# A VHH on a DUF3127 domain: reading an interface one design at a time

## How the starting design sits

Our target is a DUF3127 domain-containing protein from an unclassified Mucilaginibacter, and DUF marks a domain of unknown function. No measured binding stands behind anything here: the structures and the outcomes alike are computed predictions.

Target sequence: MAILMDPITRKHVSRALFCFGFIAVSYGLLRREKAMKHTVVVIAKVTGFQHPKIDRTEVDIQYNYDGKMVNSDFSLRHPDSLKVNTKIRLLISSVYPTESQYIKYIGVENQ

The binder is a nanobody, a single antibody domain that reaches its target mainly through three loops, CDR1, CDR2 and CDR3. Residues are numbered straight along each chain, not by an antibody scheme.

Starting binder sequence: EVQLVESGGGVVQPGGSLRLSCVASRISALSDVMAWYRQTPGNQRDWLATITSSGLTFYADSVKGRFTVSRDNAKNTVYLQMNSLRPEDTALYYCRDNEDGYWGQGTLVTVSS

Predicted starting complex, target first:
Amino acid sequence: MAILMDPITRKHVSRALFCFGFIAVSYGLLRREKAMKHTVVVIAKVTGFQHPKIDRTEVDIQYNYDGKMVNSDFSLRHPDSLKVNTKIRLLISSVYPTESQYIKYIGVENQ
Amino acid sequence: EVQLVESGGGVVQPGGSLRLSCVASRISALSDVMAWYRQTPGNQRDWLATITSSGLTFYADSVKGRFTVSRDNAKNTVYLQMNSLRPEDTALYYCRDNEDGYWGQGTLVTVSS
């Protein structure tokens, strides 16, 4: 049996959820700012594609960072110039070098 | 839906200069990663230059030192300054939103004597 909250409690719960949401967004922005202050270019190889959404293609990639092979991905709407084994330039965070959320696609590496 | 419109193409002699513009419309701000490409008949589009919102620039070896990419966020515009042009630079030049993958219609550059 659900117990309805009174108007005052409902108002306090709503304010708490808003504040929690603000804190979470603020943390994410600070983390991204830190991540993007220190970036490095890597040459990655396209290893595959996945189509999780109609308007998005997930591009699977592999690159070397600090002597280790990293498997990751990034999302593009129109990746029509990319094929498996294409070499591409990516900007990655050196603070979070394996996290796909900070990857930026620069362009196709020369053949 | 973003609309990218390139302009500034034309005919120029070898050694000359041109400045291309790419205006983004139907958005309040340029995407973080904007790029220039070019295409000759029968070939794939070649990547030339990329600029980020933080001002980092990247160039293909074939144009490094001759081309400069820049952006004006207040005007939602990306520029490509092309110097020391050569006949092999003759191509259709495209602006691209490398974050979302949108292309412009292209502007033609012809380098000939």
């Amino acid at each position: 049996m659900a117990i309805l909250m009174d108007p005052i409690t409902r108002k306090h719960v709503s304010r708490a959820l808003f504040c929690f949401g603000f804190i979470a967004v603020s943390y994410g922005l600070l983390r991204r700012e830190k991540a993007m202050k220190h970036t490095v270019v890597v040459i990655a190889k396209v290893t595959g594609f996945q189509h999780p959404k109609i308007d998005r293609t997930e591009v699977d990639i592999q690159y070397n960072y600090d002597g280790k092979m990293v498997n990751s991905d990034f999302s593009l709407r129109h990746p029509d110039s990319l094929k498996v084994n294409t070499k591409i330039r990516l900007l990655i965070s050196s603070v979070y070098p394996t996290e796909s959320q900070y990857i930026k696609y620069i362009g196709v590496e020369n053949q | 839906e973003v609309q990218l419109v390139e302009s500034g193409g034309g005919v120029v002699q070898p050694g000359g200069s041109l400045r291309l513009s790419c205006v983004a419309s139907r958005i309040s701000a340029l995407s973080d990663v904007m790029a220039w490409y070019r295409q000759t008949p029968g070939n794939q589009r070649d990547w030339l230059a990329t600029i980020t919102s933080s001002g980092l620039t990247f160039y293909a070896d074939s144009v490094k030192g001759r081309f400069t990419v820049s952006r004006d966020n207040a005007k939602n515009t990306v520029y490509l300054q092309m110097n020391s042009l050569r006949p092999e630079d003759t191509a259709l030049y495209y602006c691209r939103d490398n974050e979302d993958g949108y292309w412009g219609q292209g502007t033609l550059v012809t380098v000939s004597s």

Let's walk across the modelled interface. In CDR1, the binder's D32 forms a salt bridge with the target's K104, and V33 lies against the same lysine. In CDR2, T50 hydrogen-bonds through its side chain to the backbone of I106, while F58 rests on V41 and I106. The framework residue W47 covers R89, I106 and G107 and also bonds to the backbone of I106.

CDR3 supplies the rest. R96 reaches the backbone of H78, N98 touches Y105 and bonds to the backbone of I106, D100 pairs with the charged R56, and Y102 lies on R77. So the target offers a greasy strip around V41 and I106, exposed strand backbone, and a basic patch at R56 and R77. Each design below changes the parent sequence, meaning the best one so far.

## The greasy strip and the basic patch

The first design carries F58L in CDR2 and Y102E in CDR3. It is predicted to bind far more weakly, so the parent sequence stays. L58 still touches V41 and I106, as F58 does. E102 loses the contact with R77, and W47 loses its hydrogen bond to the backbone of I106. Leucine has no aromatic ring and is smaller than phenylalanine, which may cost some contact, but the two substitutions cannot be separated.

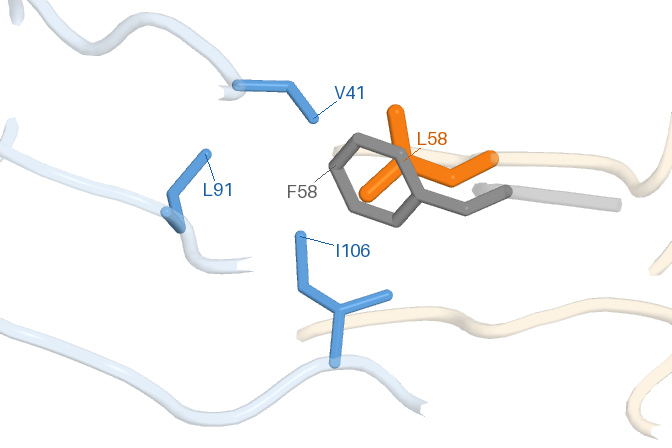
F58L in close-up, with the old side chain gray, the new one orange and the target's V41, L91 and I106 blue. Each close-up shows one of several predicted models, with close polar atoms joined by dashes; a bond that most other predictions lack is treated as absent in the text.

Next come Y59F in CDR2 and Y102F in CDR3. The design is predicted to bind about as tightly as the parent sequence, which is kept. Y59 makes only slight contact with R89; F59 forms a hydrogen bond to R89 through its own backbone. F102 moves its contact from R77 to the neighbouring H78. Both substitutions remove a hydroxyl and keep the ring, so the small predicted effect is perhaps unsurprising.

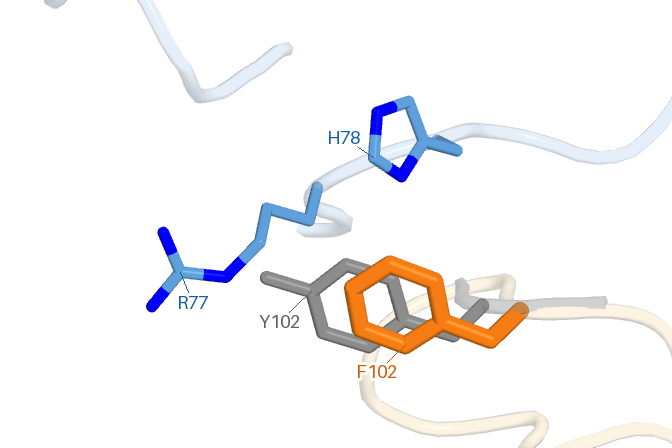
Y102F in close-up, beside the target's R77 and H78.

Now F58Y in CDR2 together with D100T in CDR3. This pair is predicted to bind more weakly, and the parent sequence holds. Y58 keeps the contacts with V41 and I106, and W47 even gains one with V108. The visible loss is at position 100: D100 pairs with R56, whereas T100 only grazes R77 and H78. Threonine carries no charge to offer an arginine, which is a likely part of the cost, though F58Y may contribute too.

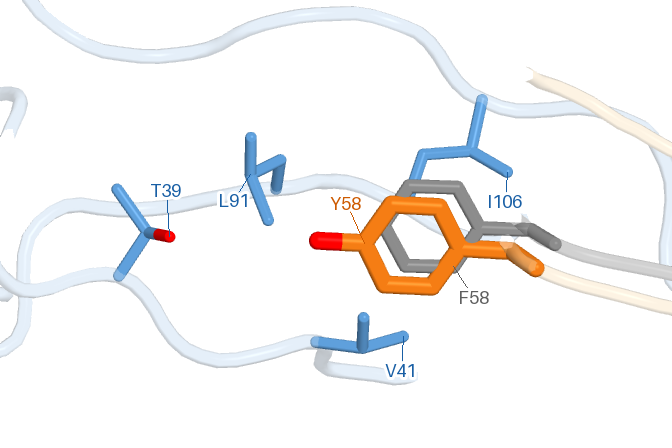
F58Y in close-up, with the target's T39, V41, L91 and I106.

Two CDR2 substitutions follow, T50M and L56I. The prediction is far weaker binding, and neither is carried forward. T50 gives up its hydrogen bond to the backbone of I106, and M50 instead spreads over L91, K104 and I106. I56 now touches M36, where L56 had only light contact with T39 and L91. The whole binder shifts: W47 loses its bond to I106, Y37 picks one up, and F58 trades V41 for T39. A methionine side chain cannot replace threonine's hydroxyl, a plausible reason for part of the drop.

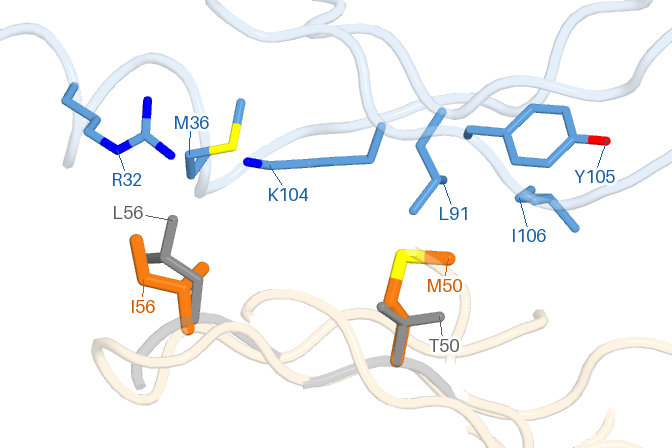
T50M and L56I in close-up, the old binder laid onto the new pose, with the target's R32, M36, L91, K104, Y105 and I106.

## Along K104 and Y105

This design has three substitutions: D32S in CDR1, and N98G and Y102I in CDR3. It is predicted to bind more weakly, leaving the parent sequence in place. S32 keeps a hydrogen bond to K104 but not the salt bridge. G98 loses the bond to the backbone of I106 and has little left against Y105. I102, by contrast, touches both R77 and H78. Glycine has no side chain with which to make N98's contacts, so that loss probably matters, but no variant here isolates it.

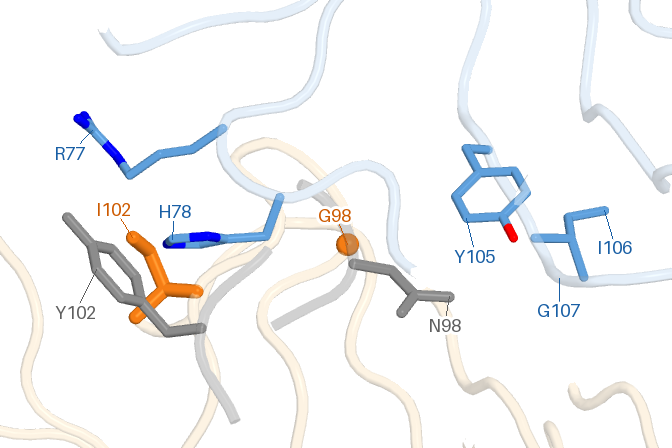
N98G and Y102I in close-up, with the target's R77, H78, Y105, I106 and G107.

Position 32 changes again, now as D32G, alongside N98Y in CDR3. Predicted binding is about the same, and the parent sequence stays. G32 makes no lasting contact, so the salt bridge to K104 is gone, and Y102 lets go of R77. Y98, however, keeps the bond to the backbone of I106 and lies across L76, Y105 and I106. Elsewhere the binder's R45 pairs with D80 of the target, D61 pairs with R89, and the backbone of Y59 bonds to R89. The larger surface of tyrosine may help offset the lost charge pair.

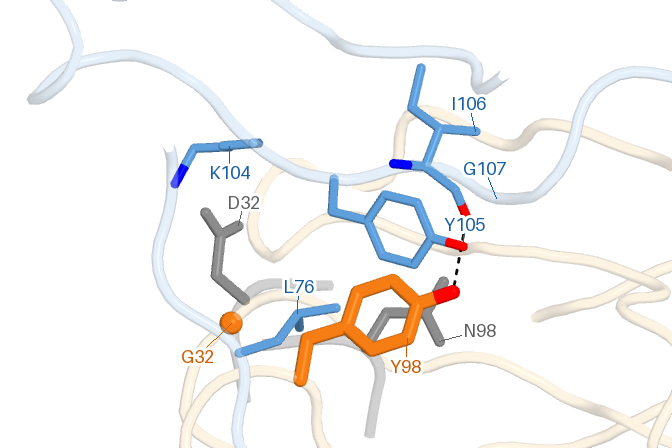
N98Y and D32G in close-up, with the target's L76, K104, Y105, I106 and G107.

## From R89 to the R56 loop

Here the substitutions are F58E in CDR2 and E99D in CDR3. The design is predicted to bind more tightly and becomes the new parent sequence. E58 still lies against V41 and I106, and it adds a salt bridge with R89. D99 has only light contact, as E99 does before it, now near K104. The backbone of Y59 bonds to R89, and R96 gains a bond to the backbone of R77, while Y102 gives up R77. The opposite charges of E58 and R89 offer a reasonable explanation, though E99D comes along too.

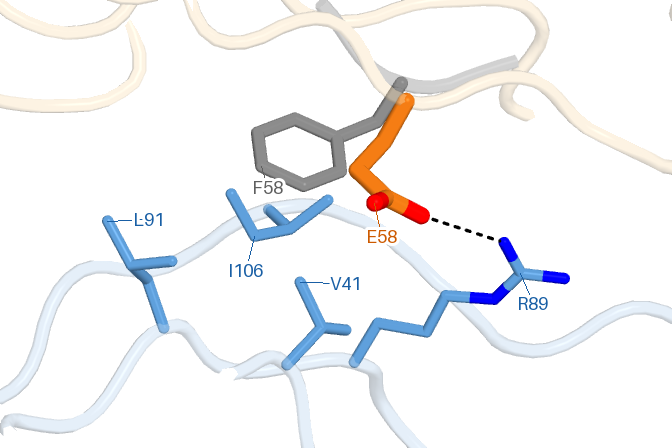
F58E in close-up, with the target's V41, R89, L91 and I106.

On that parent, R96S and N98Q both alter CDR3. Again the design is predicted to bind more tightly, and both substitutions are carried forward. The gain comes despite visible losses: S96 no longer reaches the backbone of R77 and H78, E58 drops its salt bridge with R89, and Q44 leaves S81. Q98 keeps its bond to the backbone of I106 and touches both Y105 and I106. The binder also shifts, so that Y37 bonds to the backbone of V108 and the backbone of D99 bonds to R56. Glutamine keeps asparagine's amide on a longer side chain, which may suit this spot, but the shift and the partner substitution blur the credit.

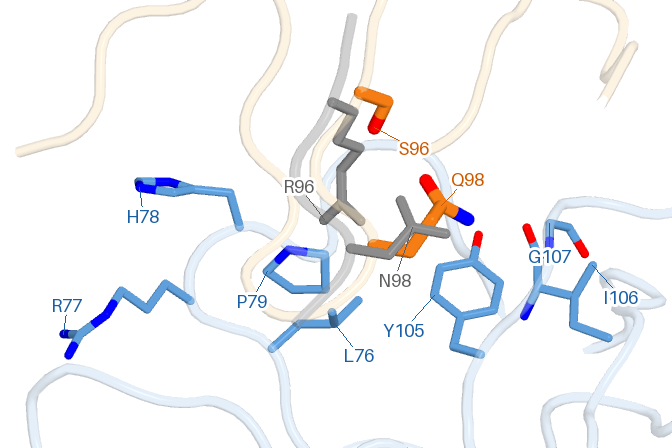
N98Q and R96S in close-up, with the target's L76, R77, H78, P79, Y105, I106 and G107.

Moving along CDR3, we meet D100E with Y102R. Predicted binding is about the same as for the parent sequence, which does not change. D100 in this parent pairs with both R56 and R77, and its backbone bonds with that of R77 and H78. E100 does all of this as well. R102 rests on H78 but no longer on R77, and W103 gains contact with S81. Aspartate and glutamate share a negative charge, so it makes sense that the salt bridges survive.

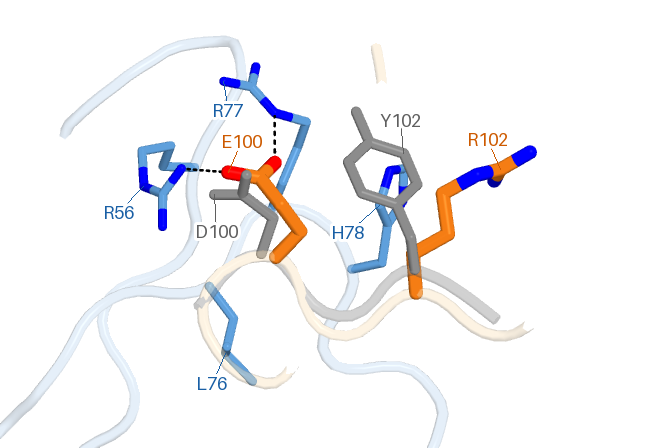
D100E and Y102R in close-up, with the target's R56, L76, R77 and H78.

## The centre: V33, T50 and their neighbours

The next design combines V33Y in CDR1, T50W in CDR2 and D99S in CDR3. It is predicted to bind far more weakly, and the parent sequence remains. The modelling does not settle on a reliable placement for this variant, so there are no new contacts to read. In the parent, V33 lies on K104, T50 bonds to the backbone of I106, and the backbone of D99 bonds to R56. Tyrosine and tryptophan are much larger than the residues they replace, so crowding is a fair suspicion.

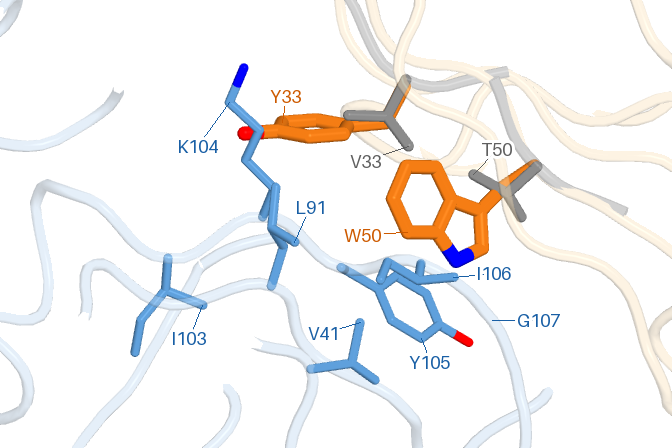
T50W and V33Y in close-up, the variant laid onto the earlier design's pose, with the target's V41, L91, I103, K104, Y105, I106 and G107.

T50 changes once more, this time as T50L, with D100T in CDR3. The prediction is far weaker binding, and the parent sequence is retained. Once again no trustworthy pose emerges. What is at stake is clear from the parent: the T50 bond to the backbone of I106, and the D100 salt bridges with R56 and R77. Leucine cannot form that hydrogen bond and threonine cannot supply the charge, so either substitution could plausibly do harm.

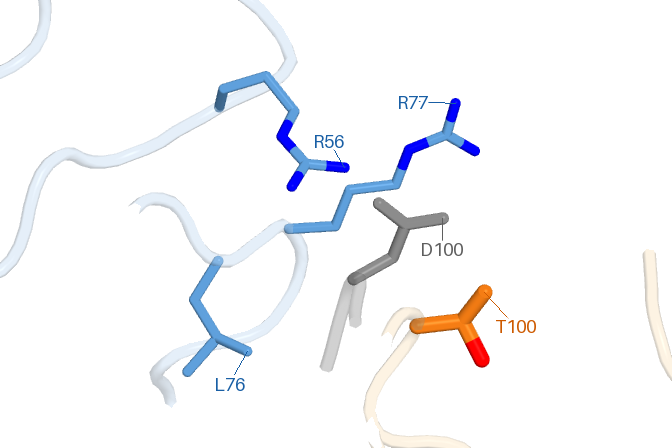
D100T in close-up, with the target's R56, L76 and R77.

Then V33H in CDR1 pairs with Q98V in CDR3. This too is predicted to bind far more weakly, and nothing is carried forward. The model gives no dependable position for either new side chain. The parent has V33 against K104 and Q98 bonded to the backbone of I106. Valine has no polar group to keep that bond, a likely cost, but the effect of H33 cannot be told apart from it.

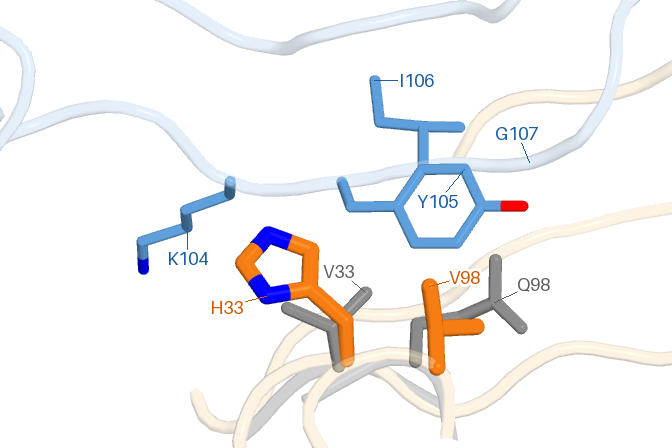
Q98V and V33H in close-up, the variant laid onto the earlier design's pose, with the target's K104, Y105, I106 and G107.

D99S and Y102L, both in CDR3, make up the following design. It is predicted to bind about as tightly, so the parent sequence stands. S99 keeps the hydrogen bond to R56, which comes from the binder's backbone and so does not depend directly on the side chain. L102 holds on to H78 and releases R77. Meanwhile V33 gains contact with I106 as W47 loses it.

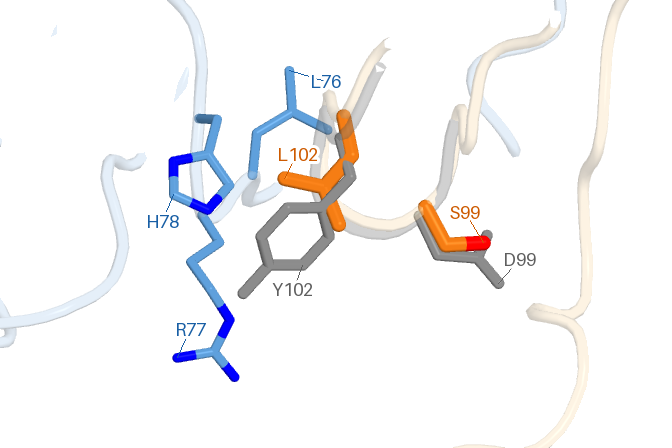
D99S and Y102L in close-up, with the target's L76, R77 and H78.

## The outer side of CDR2

Three substitutions arrive together: L56R and E58Y in CDR2, and D99E in CDR3. The design is predicted to bind more weakly, and the parent sequence is kept. L56 rests on the target's L91; R56 of the binder instead hydrogen-bonds to T39. Y58 covers V41, L91 and I106, more than E58 does, and E99 keeps the backbone bond to the target's R56. On contacts alone, the likeliest weakness is the replacement of a greasy side chain beside L91 with a charged one, but that remains a guess.

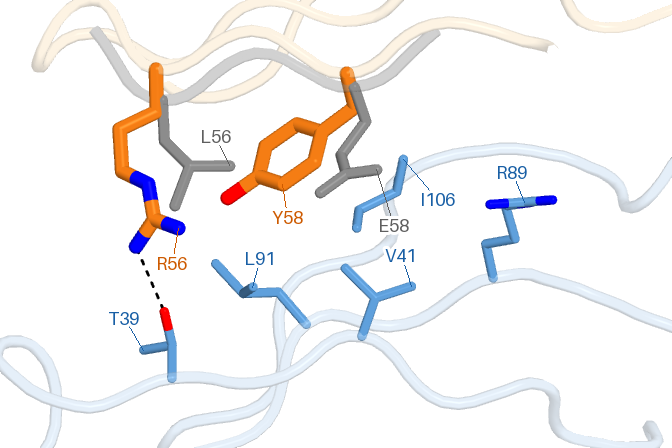
E58Y and L56R in close-up, with the target's T39, V41, R89, L91 and I106.

Staying in CDR2, we have T52A and L56T. Predicted binding is far weaker, and the parent sequence carries on. Position 52 makes no lasting contact with the target either before or after. L56, though, lies against L91, and T56 leaves that contact empty. Threonine is smaller and more polar than leucine, which fits a loss beside L91, yet an indirect effect of T52A cannot be excluded.

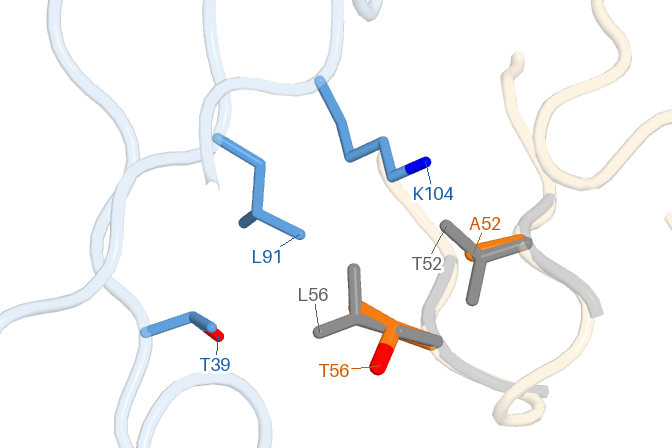
L56T and T52A in close-up, with the target's T39, L91 and K104.

V33H returns, now with Y102K in CDR3. The design is predicted to bind far more weakly, and the parent sequence is unchanged. No reliable pose comes out, so the new contacts stay unknown. V33 lies on K104 in the parent, and Y102 touches R77 and H78. Histidine is bulkier and more polar than valine, which may not suit this spot; a lysine near R77 could also add repulsion.

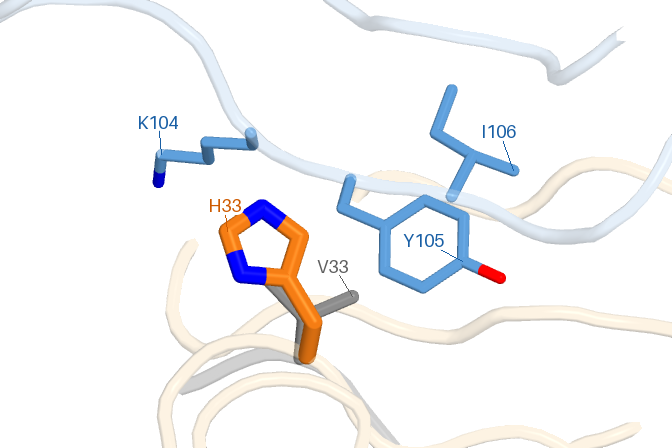
V33H in close-up, the variant laid onto the earlier design's pose, with the target's K104, Y105 and I106.

L56D in CDR2 now joins Q98N in CDR3, the second of which restores the starting residue. This design is predicted to bind far more weakly and is set aside. N98 keeps the essentials, bonding to the backbone of Y105 and I106 and touching Y105. D56 loses the contact with L91. A charged side chain is a poor match for leucine, so L56D is the more likely culprit, though not a proven one.

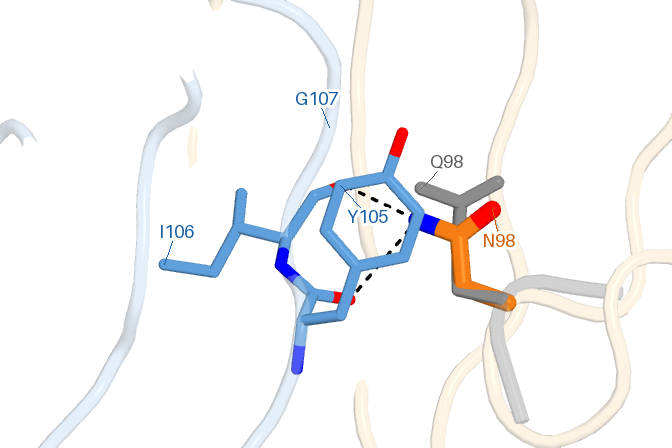
Q98N in close-up, with the target's Y105, I106 and G107.

## Both ends of the interface

Consider E58F in CDR2 with D100E and Y102Q in CDR3. The design is predicted to bind more tightly and becomes the new parent sequence. F58, the starting residue, is back, and it covers V41, L91 and I106. E100 keeps the salt bridges with R56 and R77 and the backbone bonds. Q102 touches H78 and adds a hydrogen bond to it, and the binder's E1 gains one as well, while L56 leaves L91. Glutamine's polar side chain can bond where tyrosine only makes contact, which may help, but the three substitutions share the credit.

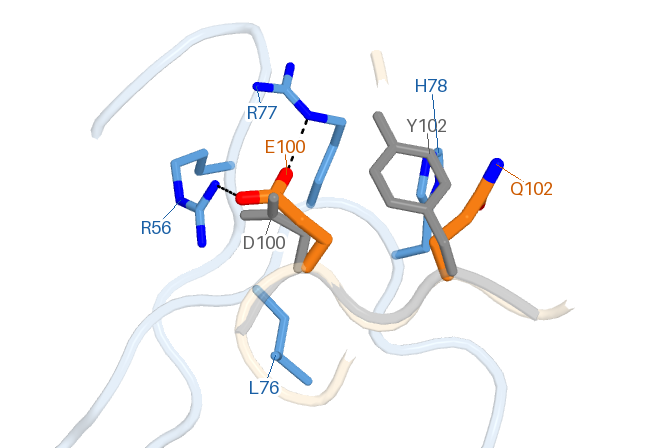
D100E and Y102Q in close-up, with the target's R56, L76, R77 and H78.

On this parent, V33W in CDR1 meets Q98L and G101S in CDR3. It is predicted to bind far more weakly, so the parent sequence holds. The model finds no dependable pose. V33 lies on K104, Q98 bonds to the backbone of I106, and G101 sits only lightly near L76 and H78. Tryptophan is far bulkier than valine, and leucine cannot make glutamine's hydrogen bond; either could contribute.

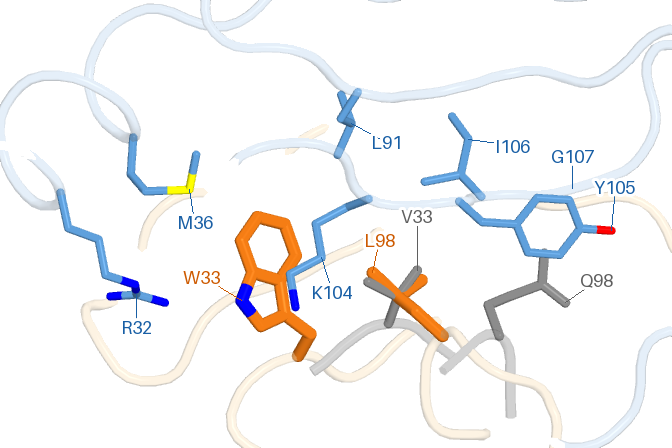
Q98L and V33W in close-up, with the target's R32, M36, L91, K104, Y105, I106 and G107.

## The overall best design

The overall best is the design that brings in E58F, D100E and Y102Q. Compared with the starting sequence it carries R96S, N98Q, E99D, D100E and Y102Q, all in CDR3, with F58 back where it began. It is predicted to bind far more tightly than the start, and its modelled interface is confident.

Final binder sequence: EVQLVESGGGVVQPGGSLRLSCVASRISALSDVMAWYRQTPGNQRDWLATITSSGLTFYADSVKGRFTVSRDNAKNTVYLQMNSLRPEDTALYYCSDQDEGQWGQGTLVTVSS

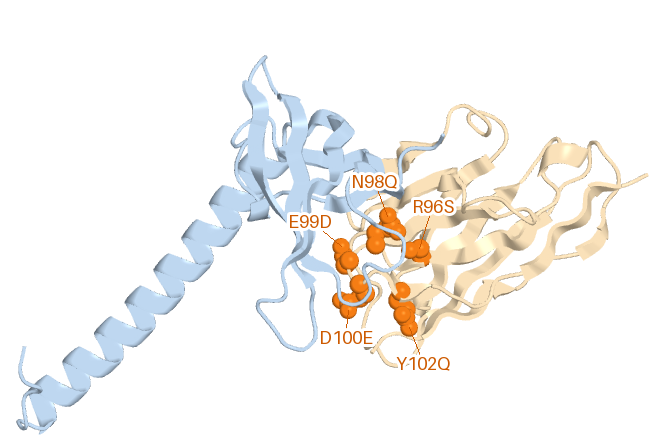
The whole final complex, with the target pale blue, the binder pale orange and the side chains that differ from the start shown as orange spheres.

## What this target wants from a binder

The predictions favor a small residue with a hydroxyl at position 50, where T50 bonds to the backbone of I106. Methionine, tryptophan and leucine all appear there in much weaker designs, though never alone. At position 33 they favor compact valine against K104; designs with tyrosine, histidine or tryptophan all fall far behind, again with partners.

Position 98 favors a side chain that can hydrogen-bond to the backbone of I106. Glutamine sits in the best design, and asparagine and tyrosine can make the bond too. Glycine, valine and leucine come with weaker predictions. Position 100 wants a negative charge facing R56 and R77: aspartate and glutamate both serve, while threonine appears only in weaker designs.

On the CDR2 side, keep L56. Isoleucine, arginine, threonine and aspartate there all accompany losses, even though leucine's contact with L91 comes and goes. Position 58 is less settled: phenylalanine and glutamate each feature in an improved design, while leucine and tyrosine appear only in weaker ones.

Some positions leave more room. Position 102 accepts phenylalanine, arginine or leucine with little predicted change, and glutamine belongs to the best design. At position 99, serine can stand in for aspartate, since the bond to R56 comes from the backbone. D32 pairs well with K104, yet one design without it holds level, so its value remains uncertain.

In short, the predictions favor a compact, hydrogen-bonding centre over I106, acid facing the arginines, and a greasy CDR2 edge. What they advise against is bulk at 33 and 50, and the loss of charge at 100.